Scientist: The target is an immunity protein 35 domain-containing protein from Leptospira weilii: MDLIAATEVAKQFIARQNTHDLALNGIPLEHGHVFSFNYNSAKYLSTNKFSDMLVGHGPCLIDKSTEEVIEYGSAFSVEHAVQDYCLKMGYIKTNPT
The starting design is a 63-residue minibinder: MSKLERIEELERHATRKLEEYKEMMEENAGNSEEDVEFRARVRKAIEELERFVEEFAEAVLAQ

Here is the predicted structure of the unmutated complex.
């Protein structure tokens, strides 16, 4: 799965939400076994008004091998979500020390 | 990463997020319908975040 495919998966994911007018906040970022992406309301991304801002969601990941989207909560940073998911799936191991 | 380190890292990020939410509340402290509605959304996000942090720590320690 490349960046173009990951972008299409992310766009399809946000289009399927029952919350209308969502858009990607930038392009997906690659983290080895996964991509990450963020989204908000299209209105907020154009206006920068807090009244248009969606809050409470966290980072979203795309598994490069399964092509599935995994939602994380706002307690996770992108880096923490990537680590948690990849450890759970066995894509990476705990750091040897 | 150890169980304790995973909990501590998540709590650190959650604390930063809570501080951001608090600043958003202060910047939108007016009485307009838009400000009131925005603050209600932020309060709900704060409650969900706090609940999740408690549940995450319990789940990790139970593993």
């Amino acid at each position: 799965m490349d960046l173009i495919a990951a972008t299409e998966v992310a766009k399809q994911f946000i289009a399927r939400q029952n919350t209308h007018d969502l858009a990607l906040n930038g392009i997906p970022l690659e983290h080895g076994h996964v991509f990450s992406f963020n989204y908000n309301s299209a209105k907020y991304l154009s206006t920068n008004k807090f009244s248009d801002m969606l809050v409470g969601h966290g980072p979203c990941l795309i598994d490069k091998s399964t092509e599935e989207v995994i939602e994380y909560g706002s307690a996770f940073s992108v880096e923490h979500a990537v680590q948690d998911y990849c450890l759970k799936m066995g894509y990476i191991k705990t750091n040897p020390t | 990463m150890s169980k304790l380190e995973r909990i501590e890292e998540l709590e650190r990020h959650a604390t930063r997020k809570l501080e951001e939410y608090k600043e958003m509340m202060e910047e939108n402290a007016g009485n307009s319908e838009e400000d009131v509605e925005f603050r209600a959304r932020v309060r709900k996000a704060i409650e969900e975040l706090e609940r999740f942090v408690e549940e995450f720590a319990e789940a990790v320690l139970a593993q």
Where do they meet?

Colleague: The structures and binding outcomes here are all computer predictions, not measurements. The binder's two helices cover two patches. At one, binder L10, H13, L49 and F52 gather around target loop residues A75 and F76. At the other, binder N28, E34, F38 and A45 lie along target F50, S51, M53 and V55, while binder R41 hydrogen-bonds to the target backbone. Each trial builds on the best design so far, the baseline.

Scientist: Does L10M/H13Y/L49V retain less predicted affinity than the starting design?

Colleague: No, it retains about the same, so the baseline stays. On the first helix, methionine keeps leucine's contacts with target A75 and F76. Tyrosine covers target A75 to S77 as histidine does, but loses the hydrogen bond to F76's backbone. On the second helix, valine touches target S74 as well as A75, and binder F52 trades target F76 for G73. These gains and losses may cancel.

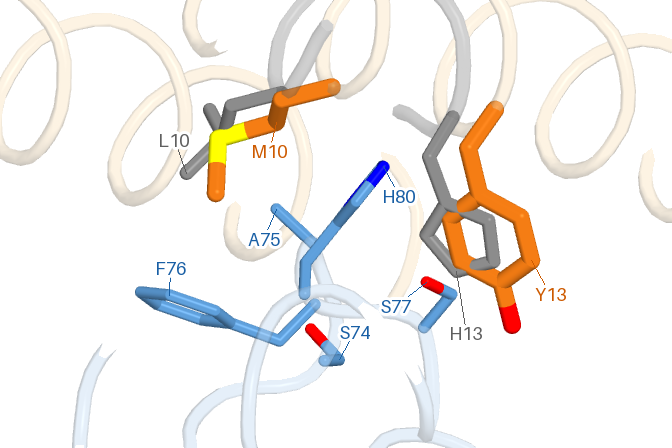
Binder swaps H13Y and L10M, with old side chains gray and new ones orange, beside target A75, F76, S77 and H80 in blue. Here and below, any dashes link polar atoms that lie close in one sampled model; the text follows the consensus of the predictions, so the two can differ.

Scientist: Does S2T/H13Y/D35N undermine what the baseline does well?

Colleague: Yes, it is predicted to undermine it. Binder S2 and D35 have no stable target contacts, whereas H13 both packs and hydrogen-bonds. Losing that bond could matter, but the previous trial tolerates its loss. The variant has no reliable placement on the target, so the cause stays unclear.

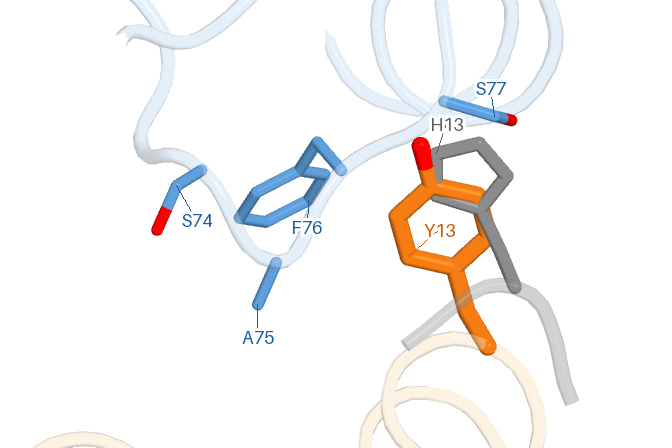
Binder swap H13Y beside target S74, A75, F76 and S77.

Scientist: Does S2T/H13Y/M24L reduce binding?

Colleague: Yes, it reduces modelled binding. Alongside the two repeated swaps, a branched leucine replaces binder M24, which grazes target M53 from the first helix. Shorter reach might hurt, but the complex is too uncertain to show new contacts.

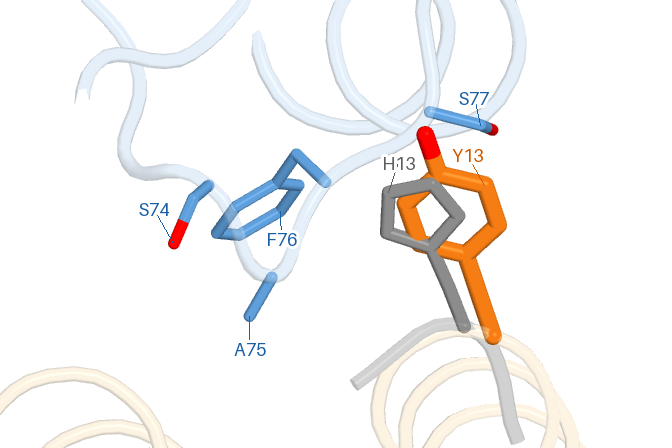
Target S74 through S77 with binder swap H13Y.

Scientist: After R6D/F38Y/R41K, does the binder attach better?

Colleague: No, it is expected to attach less well, with no dependable pose. In the baseline, binder R6 brushes target D84, F38 rests against target F50 and M53, and R41 bonds to the backbone of target S51 and M53. Aspartate could repel D84, tyrosine brings a hydroxyl to a greasy patch, and lysine lacks arginine's broad hydrogen-bonding group. Any of these could contribute.

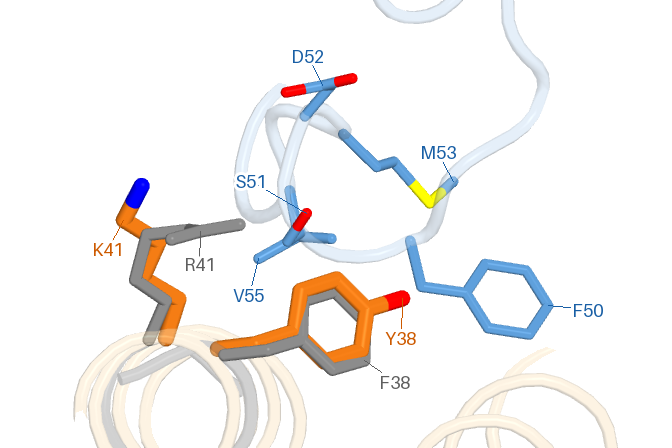
Binder swaps F38Y and R41K near target F50, S51, M53 and V55.

Scientist: How does L10M/E27M/F38V fare against the baseline?

Colleague: It fares worse in the prediction. Binder E27 only skims target F50, but F38 lays its ring against F50 and M53. The much smaller valine may leave that patch uncovered, although the variant's position is unresolved and the two methionines cannot be excluded as causes.

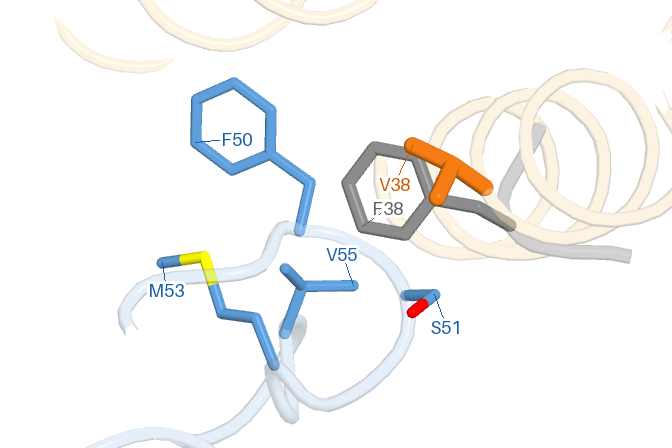
Binder swap F38V with target F50, S51, M53 and V55.

Scientist: Would E9D/E34K/A45N be a gain or a loss?

Colleague: A predicted loss. The swaps shorten binder E9 near target H80 and Q83, reverse the charge beside target S51, and put a polar amide where binder A45 meets target V55. That amide may suit valine's hydrocarbon surface poorly, but no trustworthy structure confirms it.

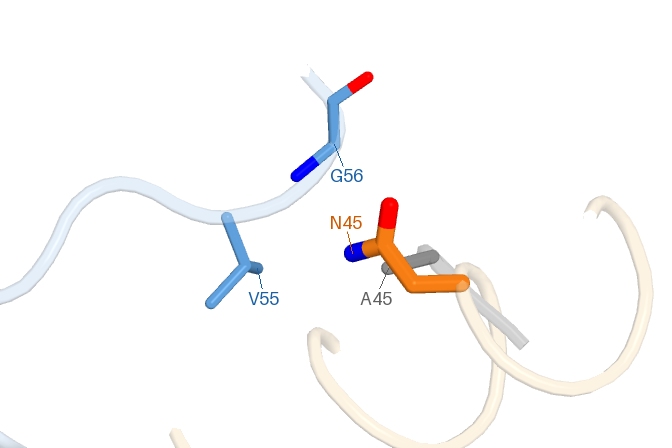
Binder swap A45N beside target V55 and G56.

Scientist: Does K17R/A45S/F52Y retain less affinity than the baseline?

Colleague: Yes, its computed affinity is lower. Binder K17 hardly reaches target S74, while A45 sits against target V55 and F52 against target A75 and F76. Serine and tyrosine each add a hydroxyl at a nonpolar contact, where shedding water could be costly. The new contacts themselves are uncertain.

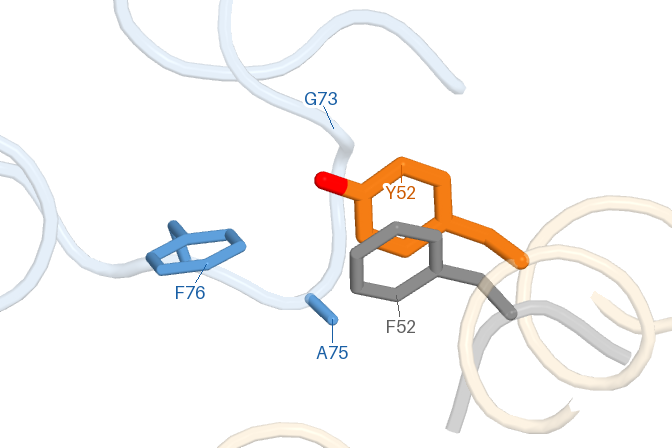
Binder swap F52Y near target G73, A75 and F76.

Scientist: Does M1H/R6I/H13Y undermine the baseline?

Colleague: Yes, the prediction is weaker binding. Binder M1 and R6 lightly touch target Q83 and D84, respectively. Isoleucine removes a positive charge near that aspartate, perhaps compounding the removal of histidine from binder position 13. Without a settled pose, that remains a guess.

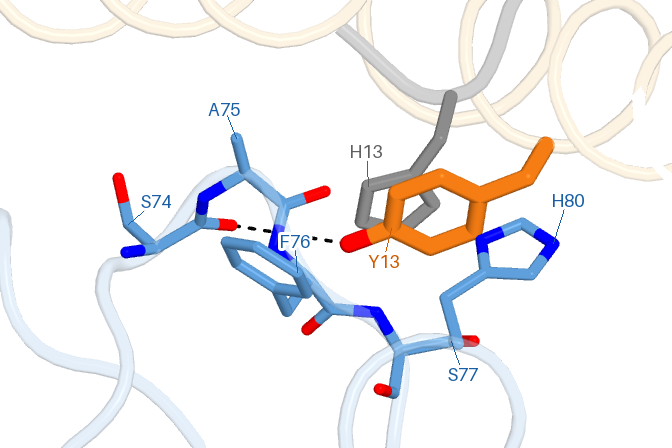
Binder swap H13Y with target S74 through S77 and H80.

Scientist: Does E27R/F38Y/F52W reduce binding?

Colleague: Yes, it reduces predicted binding. The charge reverses at the edge of target F50, and two packed binder phenylalanines change. Tyrosine adds polarity by target F50 and M53, while tryptophan may be too bulky by target A75 and F76. How they settle cannot be read reliably.

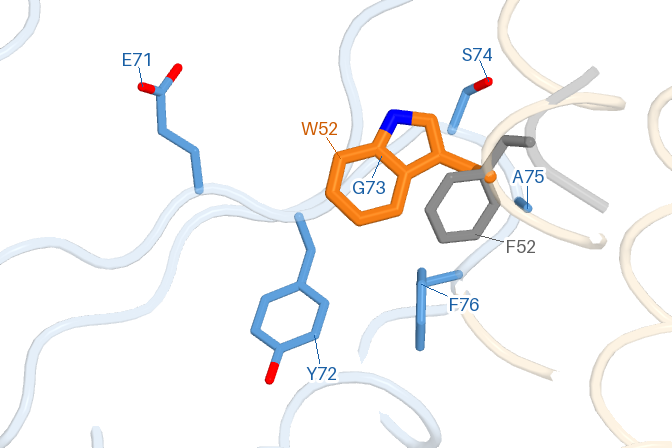
Binder swap F52W alongside target E71 through F76.

Scientist: After E9Y/L10A/L49N, does the binder attach better than before?

Colleague: No, it is modelled to attach less well, in no clear orientation. Binder L10 and L49 both cover target A75, and L10 also meets target F76. Shrinking one and making the other polar plausibly erodes that hydrophobic cover. The new tyrosine's effect near target H80 is unknown.

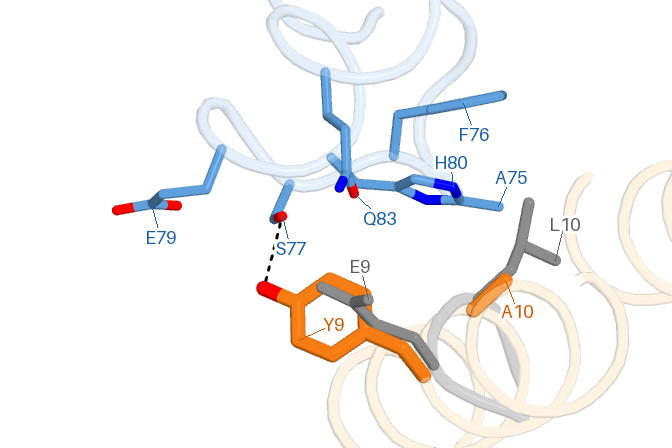
Binder swaps E9Y and L10A near target A75, F76, H80 and Q83.

Scientist: How does K3E/L10M/H13Y fare?

Colleague: It fares far better in the prediction and becomes the baseline, carrying all three swaps forward. Binder K3 has no lasting contact, but E3 just reaches target L87 and T94. Binder M10 keeps target F76 and exchanges A75 for H80. Binder Y13 gives up the backbone hydrogen bond but adds target H80 to A75, F76 and S77. Elsewhere, binder R6 now lies against target Q83 and L87, and binder A14 against target A75.

The broader packing probably helps. L10M/H13Y gives no gain when paired with L49V, so the difference could come from adding E3, keeping L49, or both.

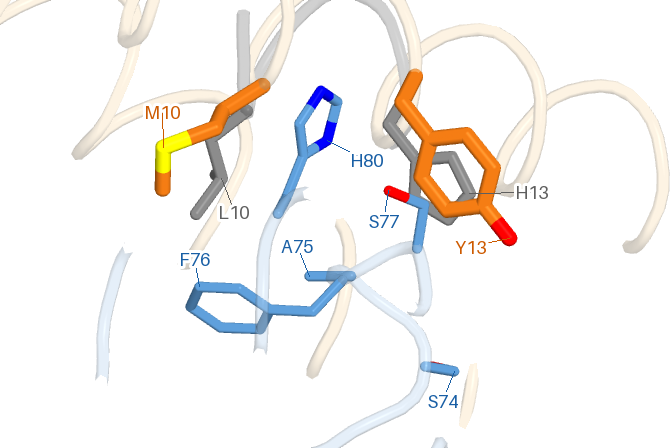
Binder swaps H13Y and L10M beside target A75, F76, S77 and H80.

Scientist: Would E34A/V42R/L49N be a gain or a loss?

Colleague: A large predicted loss. Binder E34 now only grazes target S51, but V42 meets target V55 and L49 meets target A75. Putting a long charged chain and a polar amide at those nonpolar contacts may disrupt both patches. No credible pose emerges to check that.

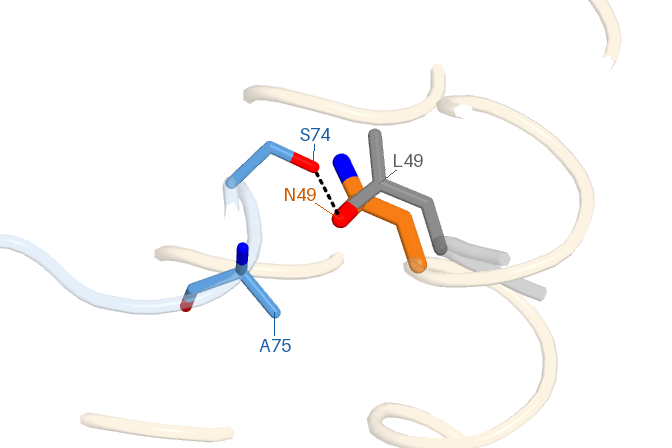
Binder swap L49N beside target S74 and A75.

Scientist: Does M1I/Y13N/E48D retain less affinity?

Colleague: Yes, it is predicted to retain far less. Binder M1 brushes target T94 and N95, and E48 brushes target G56. Binder Y13 has more to lose, since its ring spans target A75, F76, S77 and H80. Asparagine is probably too small to substitute, though its placement is uncertain and the swap isn't isolated.

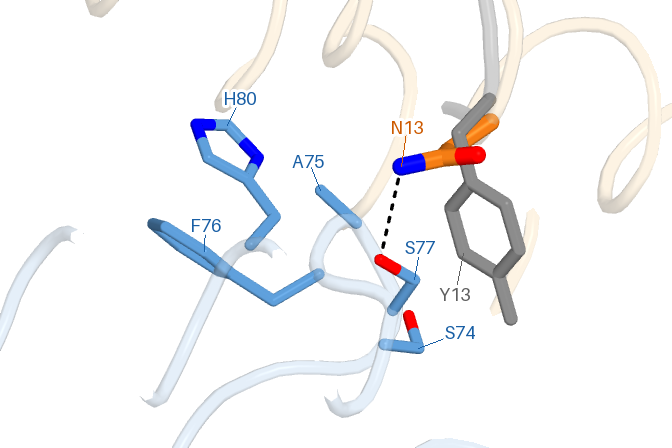
Binder swap Y13N with target A75, F76, S77 and H80.

Scientist: Does S2T/D35N/V42L undermine what the baseline does well?

Colleague: No, it builds on it, improving predicted binding, and all three swaps enter the baseline. Where binder S2 skims target N95, T2, with its extra methyl, rests against T97 in the target's tail. Binder L42 keeps valine's contact with target V55 and may fill the space better. Binder N35, like the aspartate, makes no regular contact. The credit can't be divided, and S2T and D35N also appear together in an earlier losing trial.

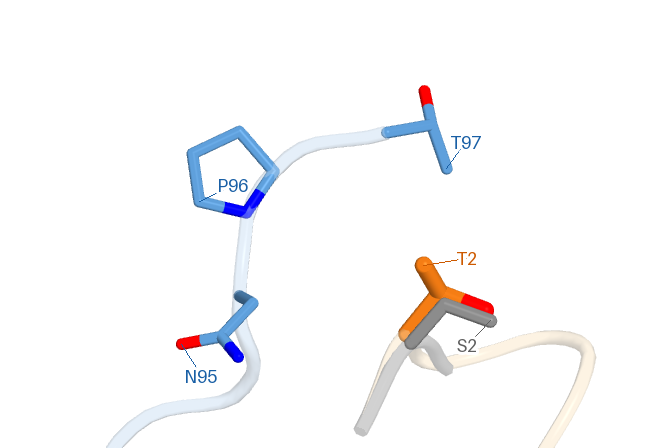
Binder swap S2T near target N95, P96 and T97.

Scientist: Does E3S/Y21F/L42I reduce binding?

Colleague: Yes, it sharply reduces computed binding. In the baseline, binder E3 meets target T94, Y21 meets target S74, and L42 meets target V55. The swaps remove reach and charge, delete a hydroxyl, and move a branch toward the backbone. Each could disturb a close fit, but the complex is too poorly defined to say which does.

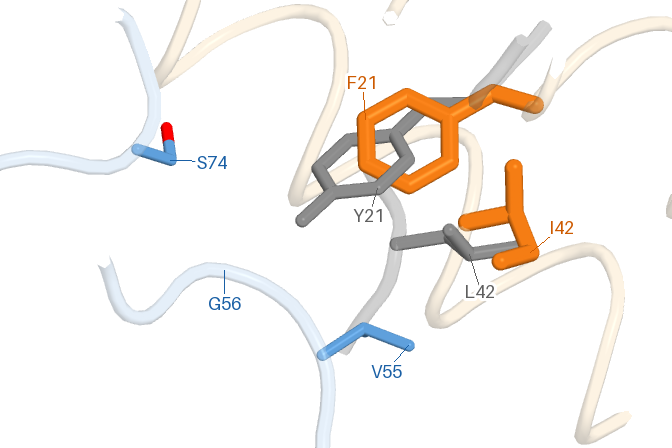
Binder swaps Y21F and L42I with target V55, G56 and S74.

Scientist: After L4A/E9S/G30D, does the binder attach better?

Colleague: No, it is expected to attach about as before, so the baseline stays. Binder positions 4 and 30 have no sustained target contact either way. Binder S9 packs against target H80 and hydrogen-bonds to it, where glutamate only grazes it. An added bond need not bring a net gain.

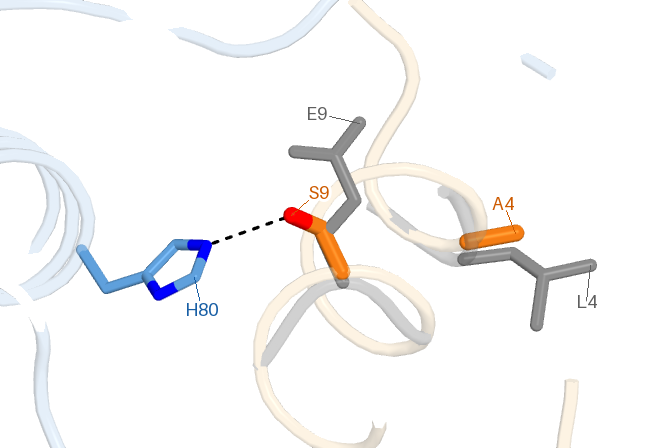
Binder swaps E9S and L4A, shown with target H80.

Scientist: How does E9D/M10L/Y13F fare compared with the baseline?

Colleague: It fares far worse in the prediction. Yet binder L10 and F13 keep the same target partners, and D9 makes fuller contact with target H80. Binder R6 gains a salt bridge to target D84 but leaves Q83, and binder F52 loses target F76. These shifts don't readily explain so large a drop. Methionine's flexibility or tyrosine's hydroxyl may matter, or aspartate may be unsuitable here.

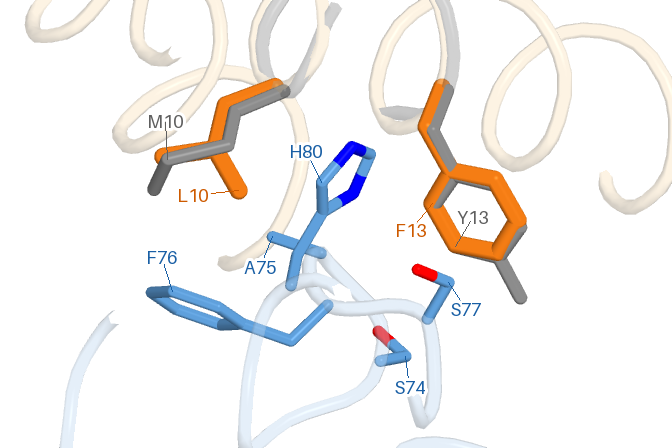
Binder swaps Y13F and M10L beside target A75, F76, S77 and H80.

Scientist: Which design is best overall?

Colleague: The one carrying S2T/K3E/L10M/H13Y/D35N/V42L, which has a confidently modelled interface and far better predicted binding than the start: MTELERIEEMERYATRKLEEYKEMMEENAGNSEENVEFRARLRKAIEELERFVEEFAEAVLAQ

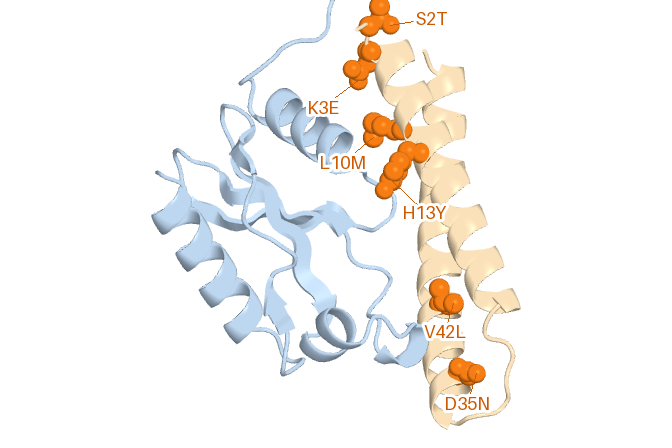
The whole final complex, with the target pale blue, the binder pale orange, and side chains that differ from the start as orange spheres.

Scientist: What does this target want from a binder?

Colleague: The predictions favor broad hydrophobic and aromatic cover around target A75 and F76, supplied by binder A14, L49, F52 and F56, with flexible M10 and aromatic Y13 extending to target H80. Binder Y21 covers neighboring target S74.

At the other patch, they favor nonpolar binder M24 and F38, joined by N28, against target F50. Binder L42 and small A45 meet target V55, and R41 donates hydrogen bonds to the backbone of target S51 and M53. Further contacts come from the binder's first residues: M1 pairs its backbone with target N95, T2 and E3 meet target T97 and T94, and the long R6 lies along target Q83 and L87.

The predictions disfavor combinations that shrink the rings at binder positions 13 or 38, put polar groups at 42, 45 or 49, or replace R6, R41 or F52. Even conservative swaps can be costly together. Since every trial changes three residues, these preferences describe combinations more securely than any single position.